The target is a bacterial lipid/polyisoprenoid-binding YceI-like domain-containing protein.

Target sequence: MAQVVVALFIAKNFRLRSTGSHNFDARGKMRFGEILAARQILAAAVFGFAALPGVNLLHAEEVFRQEDHCLAYRTEKTMFFFVNVEVVGKTCEIKSRVEKEGEQVQFEVSFPIRSLDSGNGFRDGDVAEILSVETHPDLRFVSTSLTLEQVRKVLKQGATELPGVLEFAGQPHPVRFPIELSRQSGAWVVTGKLVTSFTGLGLELPTVAGGVVADARDVLELLVHLRFDQVRGLEALQVVEEAQ

Starting nanobody, numbered sequentially along the chain: QVQLVESGGGSVQAGGSLRLSCAASGQGDGVNGIGWFRQAPGKEREGVAALRTGSGTTYYADSVKGRFTVSLDNAKNTVYLQMNSLKPEDTALYYCAAGAPRFRRALRPGEYYYWGQGTQVTVSA

This is the structural model for those sequences.
Amino acid sequence: MAQVVVALFIAKNFRLRSTGSHNFDARGKMRFGEILAARQILAAAVFGFAALPGVNLLHAEEVFRQEDHCLAYRTEKTMFFFVNVEVVGKTCEIKSRVEKEGEQVQFEVSFPIRSLDSGNGFRDGDVAEILSVETHPDLRFVSTSLTLEQVRKVLKQGATELPGVLEFAGQPHPVRFPIELSRQSGAWVVTGKLVTSFTGLGLELPTVAGGVVADARDVLELLVHLRFDQVRGLEALQVVEEAQ
Amino acid sequence: QVQLVESGGGSVQAGGSLRLSCAASGQGDGVNGIGWFRQAPGKEREGVAALRTGSGTTYYADSVKGRFTVSLDNAKNTVYLQMNSLKPEDTALYYCAAGAPRFRRALRPGEYYYWGQGTQVTVSA
Repeated sequence: MAQVVVALFIAKNFRLRSTGSHNFDARGKMRFGEILAARQILAAAVFGFAALPGVNLLHAEEVFRQEDHCLAYRTEKTMFFFVNVEVVGKTCEIKSRVEKEGEQVQFEVSFPIRSLDSGNGFRDGDVAEILSVETHPDLRFVSTSLTLEQVRKVLKQGATELPGVLEFAGQPHPVRFPIELSRQSGAWVVTGKLVTSFTGLGLELPTVAGGVVADARDVLELLVHLRFDQVRGLEALQVVEEAQ
Repeated sequence: QVQLVESGGGSVQAGGSLRLSCAASGQGDGVNGIGWFRQAPGKEREGVAALRTGSGTTYYADSVKGRFTVSLDNAKNTVYLQMNSLKPEDTALYYCAAGAPRFRRALRPGEYYYWGQGTQVTVSA
């Protein structure tokens, strides 16, 4: 409180010194002195906000290790003065398989919602409640039907947008899940990132613990890192070996 | 949300026929299967017939194969169940349901999200 009052007082006094003139150039930009004052005020606010307890600044690109057969959600919250903080919840307690019906195949991935771990138990409880865990304890993705020829095409191309249904809270949510295939440490791996939003999936924004000055962003990324050797039924298709 | 309204139930003598209709309306996002289910007094709800809307593939319980036919009229968003050679054992409350049934699970009630209120079929000896 005192540091915020001091920052506002400095800004007020600076503006009083510059309000008596037209100090913009032809492009409407502030003169050099006013630009510096605005930068100093922004830096002070960002510094004070970043020092708040419980702020966790994680680098999002390090969500998975090469050996992982896992999935995660990633979102942002905007802290005071434009500081974005990423939140990641991850589970490796997943079931994955391929089913065949006639000449068509279907991919399925599921996990218990309570297995999501963000490193914050209160957040994990809020996420589970938002997903209606008491009545629908699992989240599931089920692909559309694909022919074996379509599967071979995806393996050859190494990437696709996999259409399917994301099922949670007793409701279907059609998505097109971007995936890529790569070889890592002698094994085939599927990675993917779907950018969506809480409101686009009919979800409430997660609450911020303690009711503090942090806004949850309506940005939600769904991330996967799946190993072929852990997908039940995939070897029985024999399309992976034929494509190599 | 999908709303489902069944019609066409009634009473018929054994050996007779009935045609059930299921009119679907609303947002069908994520739905690729429509099924008919039935529940007799004191029994669990069971799958009777189902259809995948994209491929047109149909599924039948063994007890109704050759007697019942499920079909879809895309123009009317209506699914039909033609029931021929009816038996007293076919007496039940018949439900229409919509969902996204996984492979080999088209006749399982747990694969369906939306349900109608049911129409009674009574087959007298």

All structures and binding outcomes here are computed predictions, and none has been tested by experiment.

The first trial combines R52N in CDR2 with F103D in CDR3, and the result is a much poorer predicted binder than the starting design, which remains the reference. Binder R52 originally forms a salt bridge with target E101, while F103 lies across target E99, K100, E101, Q104, V105, Q106 and S145. The variant cannot be placed reliably. Removing a positive charge and adding a negative one beside target glutamates is plausibly costly, though the two replacements cannot be judged separately.

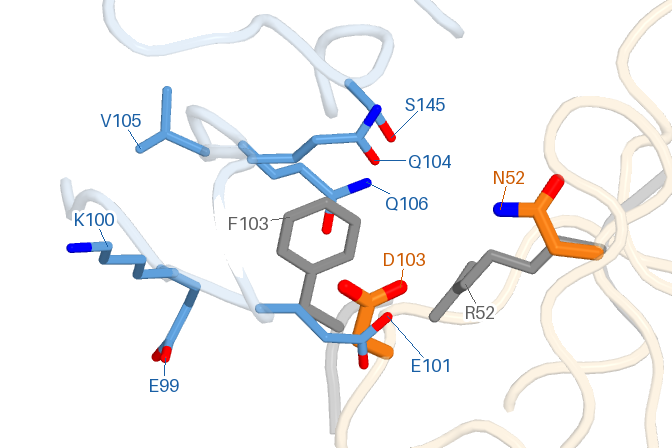
F103D and R52N overlaid on the earlier pose near target E99, E101 and Q106, with old side chains gray, new ones orange and target residues blue. Here and below, any dashes link polar atoms that lie close in one sampled model; the text follows the consensus of the predictions, so the two can differ.

Y113W, in CDR3, gives a poorer predicted binder and is dropped. The tyrosine rests against target E167 and P172 and hydrogen-bonds to E167. Tryptophan is bulkier and lacks the hydroxyl, which may matter, but its placement is too uncertain to tell.

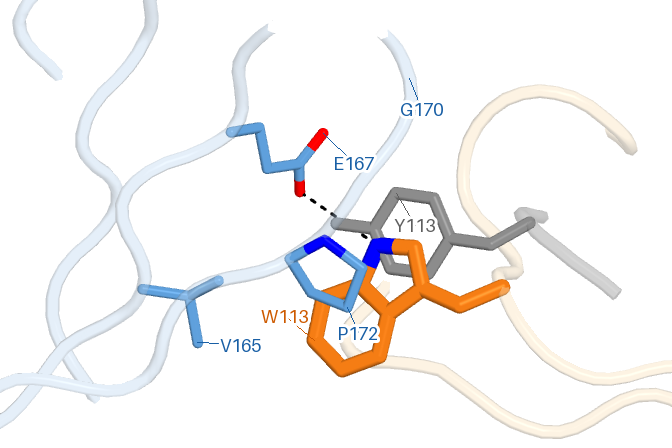
Y113W beside target V165, E167 and P172.

With R104I in CDR3, the nanobody is a much poorer predicted binder, so the reference stands. The arginine pairs with target E99, and its backbone hydrogen-bonds to target E101. No dependable pose emerges for isoleucine, whose short, branched, nonpolar side chain may suit this polar stretch badly.

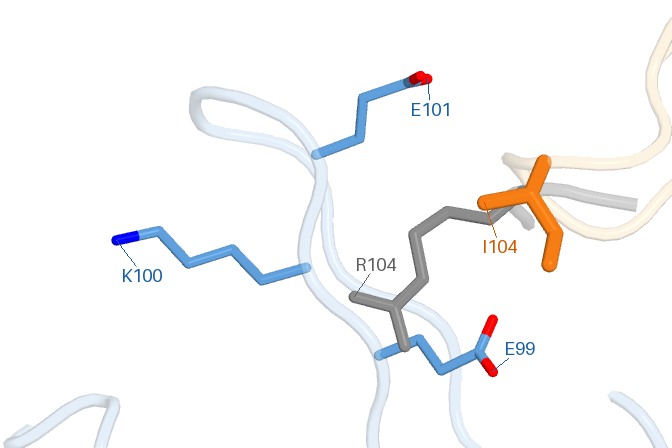
R104I beside target E99, K100 and E101.

A100N, also in CDR3, yields a better predicted binder and becomes the reference. Alanine has no consistent contact, whereas asparagine just reaches target V142, V165 and E167. The salt bridge from binder R52 to target E101 disappears, and these light new contacts do not clearly explain the gain.

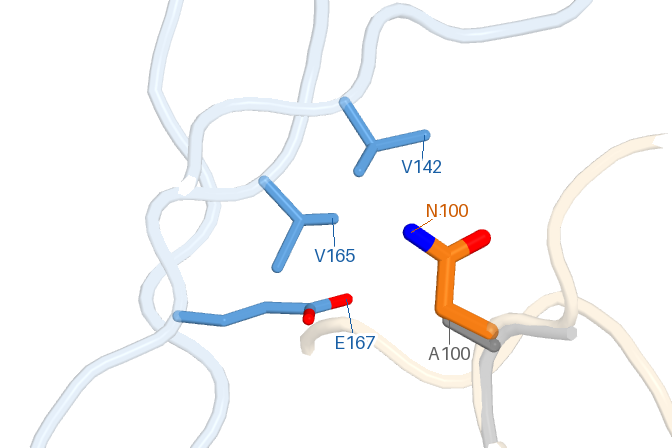
A100N near target V142, V165 and E167.

Pairing N32D in CDR1 with E111A in CDR3 makes a much poorer predicted binder, and neither is kept. In the reference, binder N32 only grazes target V165 and binder E111 has no stable partner. The variant's pose is unresolved, and the old contacts offer little explanation.

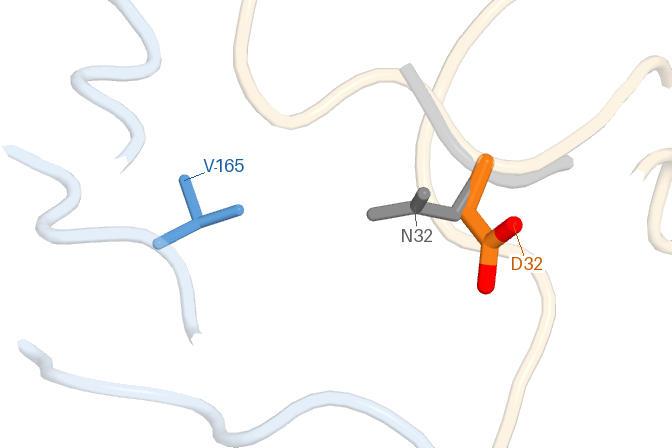
N32D overlaid on the earlier pose near target V165.

The next trial introduces G30D in CDR1, Y59P in CDR2 and F103Y in CDR3. It is a much poorer predicted binder and is set aside. Binder G30 sits lightly against target V165, P172 and P174, Y59 hydrogen-bonds to target E101, and F103 covers the patch around target Q106. Proline could distort the CDR2 strand, or either larger side chain could crowd the interface. Without a trustworthy pose, the cause stays open.

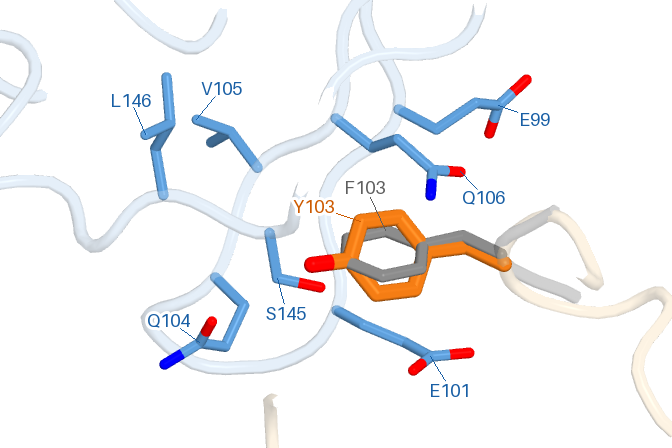
F103Y overlaid on the earlier pose among target E99, E101, Q104 and Q106.

G28T and D29L, both in CDR1, produce a better predicted binder and are carried forward. Binder position 28 makes no lasting contact before or after. Leucine at 29 keeps the aspartate's contact with target P174 and extends to R176, plausibly a better match for the proline ring and the arginine's aliphatic stem. The wider interface shifts too: binder R52 regains target E101, S55 meets target Q104, and N100 hydrogen-bonds to the backbone of target V142. Binder R104 loses its hydrogen bonds to target K100 and E101. The gain belongs to the pair.

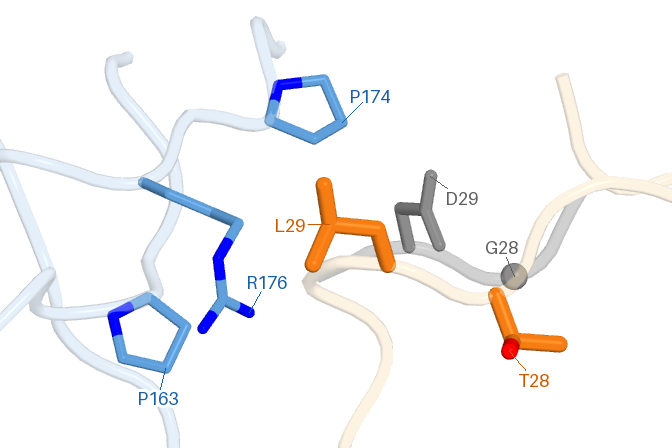
D29L and G28T near target P163, P174 and R176, with the old binder overlaid on the new pose.

After F103L and R108F in CDR3, the design is about as good a predicted binder as the reference, which is retained. Leucine reproduces the phenylalanine's contacts, including the backbone hydrogen bond to target Q106, so an aromatic ring seems unnecessary. Binder position 108 stays clear of the target. Binder R52 loses its salt bridge and R102 its contact with target V142, at no evident net cost.

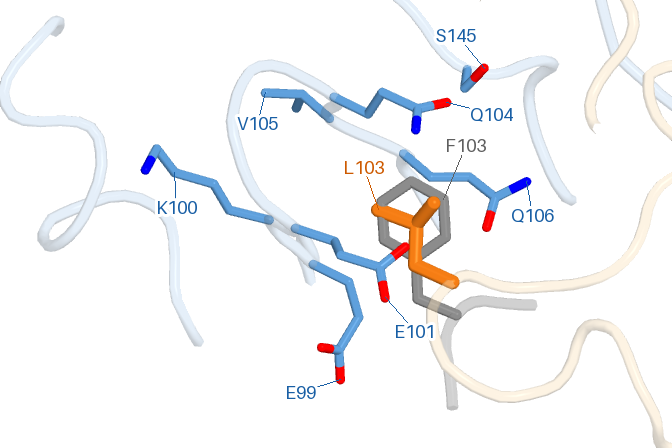
F103L against target E99, E101, Q104 and Q106.

N32D and E111A return on the current reference, and this time the design is a better predicted binder, so both are adopted. Binder N32 now sits by target T144 and hydrogen-bonds to S145. Aspartate bonds to both the side chain and backbone of S145, as suits a strong hydrogen-bond acceptor. Binder A111 brushes target E167, and removing the glutamate may ease repulsion there. Binder R102 gains a salt bridge to E167 and moves away from target R97. The reversal probably reflects the CDR1 replacements adopted in between, after which position 32 faces different partners.

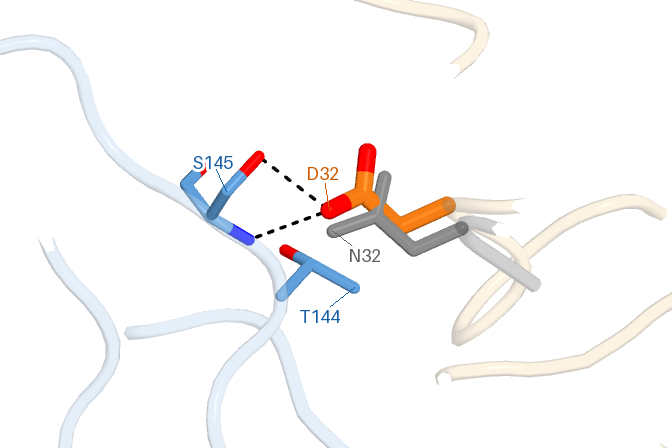
N32D beside target T144 and S145.

A poorer predicted binder results from G30E in CDR1 with N100R in CDR3, and the reference is unchanged. Where glycine skims the surface, glutamate presses on target P172 and P174. Arginine contacts target V142 and V165 but gives up the asparagine's hydrogen bonds to the backbone of target V142 and S143. Binder L29 loses target V175 and R176, and D32 loses T144, despite a new salt bridge from binder R105 to target E108. The longer side chains may push CDR1 out of place.

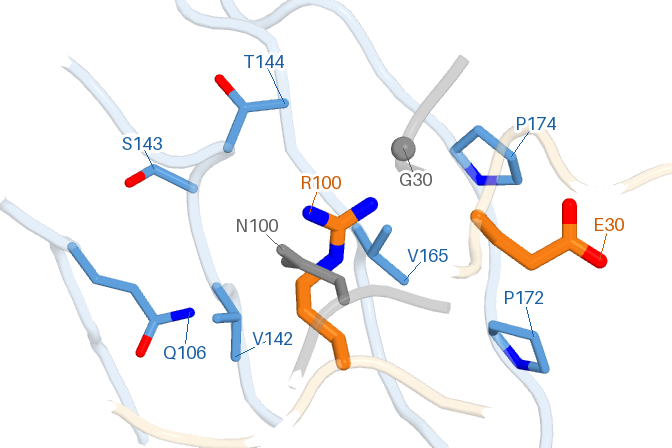
N100R and G30E near target V142, S143, P172 and P174.

D32N in CDR1 with P101S in CDR3 is a poorer predicted binder and goes no further. Asparagine keeps a hydrogen bond to target S145 but loses the backbone bond and the close fit against T144. Serine preserves the proline's backbone bond to target Q106, yet binder F103 loses its own. A weaker CDR1 anchor, a looser CDR3, or both could be responsible.

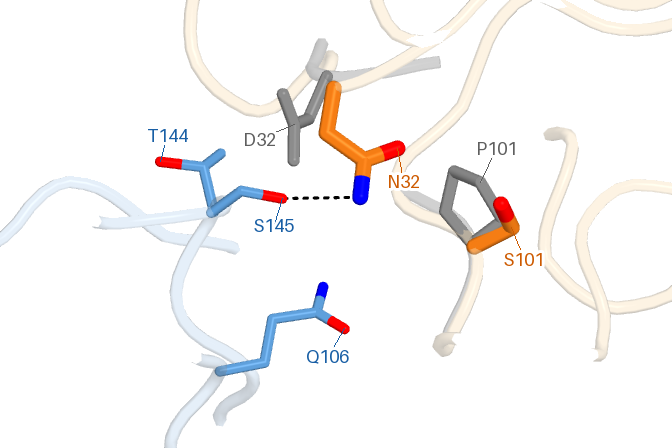
D32N and P101S near target Q106, T144 and S145.

Y59D in CDR2, together with F103M and R104Y in CDR3, gives a better predicted binder and the new reference. Flexible methionine keeps most of the phenylalanine's contacts. Tyrosine 104 surrenders the salt bridge to target E99 but lies along target K100 and E101, hydrogen-bonding to both, while binder R105 takes over E99. Binder R102 also moves clear of target R140. Aspartate 59 trades a hydrogen bond to target E101 for a nearby like charge, so it may be a cost that the other replacements outweigh.

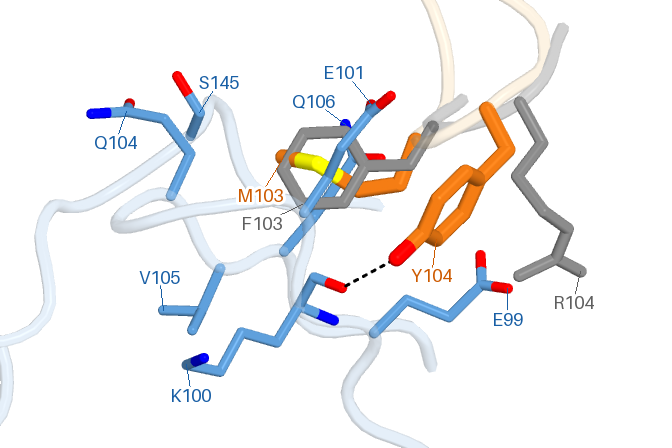
F103M and R104Y along target E99, K100, E101 and Q106.

The CDR3 replacements P101G and Y113A leave a much poorer predicted binder and are discarded. Proline's backbone bonds to target Q106, and tyrosine covers target V165, E167 and P172. No reliable pose remains. Glycine probably loosens the loop, while alanine removes both the ring and its hydrogen bond to E167.

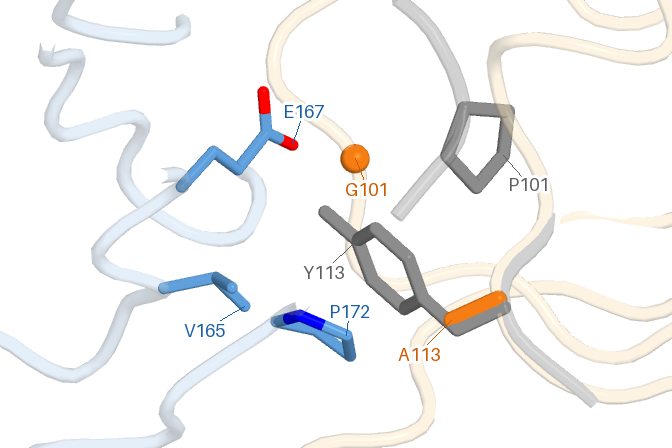
Y113A and P101G overlaid on the earlier pose near target V165, E167 and P172.

Combining L29A in CDR1 with R102I and Y113W in CDR3 also makes a much poorer predicted binder, and the reference holds. Alanine only grazes target P174, losing V175 and R176. Isoleucine touches target E99, Q106, E108 and V142 but cannot form the arginine's salt bridge to E167. Tryptophan keeps the tyrosine's neighbors without its hydrogen bond to E167. The loss of these polar links and of the leucine's reach is a likely cause, though no single replacement is isolated.

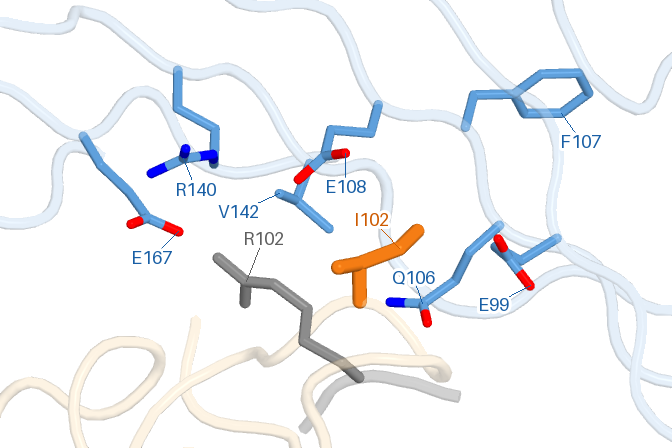
R102I among target E99, Q106, E108, V142 and E167.

The best design carries G28T, D29L, N32D, Y59D, A100N, F103M, R104Y and E111A. It is a far better predicted binder than the start, with a confidently modelled interface.

Final sequence: QVQLVESGGGSVQAGGSLRLSCAASGQTLGVDGIGWFRQAPGKEREGVAALRTGSGTTDYADSVKGRFTVSLDNAKNTVYLQMNSLKPEDTALYYCAAGNPRMYRALRPGAYYYWGQGTQVTVSA

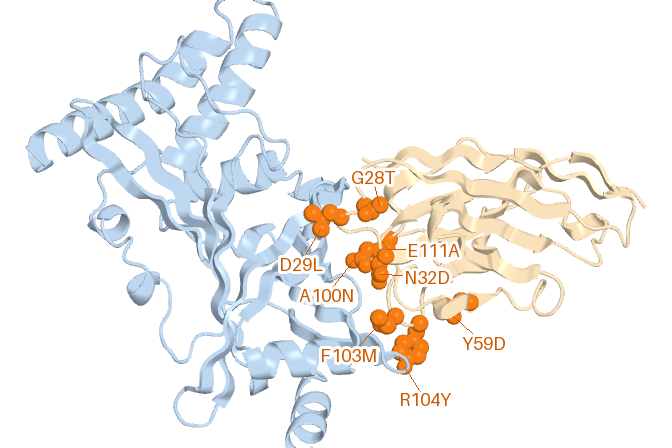
The final complex, with the target pale blue, the binder pale orange and side chains that differ from the start as orange spheres.

The predictions favor a binder whose CDR3 lies across the target's strands, supported by CDR1. Binder position 103 suits a sizeable nonpolar side chain, whether phenylalanine, leucine or methionine, with its backbone bonded to target Q106 alongside that of binder P101. Tyrosine fits at 104 against target K100 and E101, with binder R105 pairing with target E99. Binder N100 supplies a compact amide for the backbone of target V142 and S143, while R102 and Y113 provide a charge and a hydroxyl for target E167. In CDR1, the favored designs place leucine at 29 against target P174 to R176, and aspartate at 32 once it faces target S145.

The predictions disfavor isoleucine at binder position 104 and tryptophan at 113. Evidence from combined replacements only also argues for caution with acidic residues at 30, aspartate or tyrosine at 103, arginine at 100, proline at 59, isoleucine at 102, alanine at 29 or 113, and removing the proline at 101.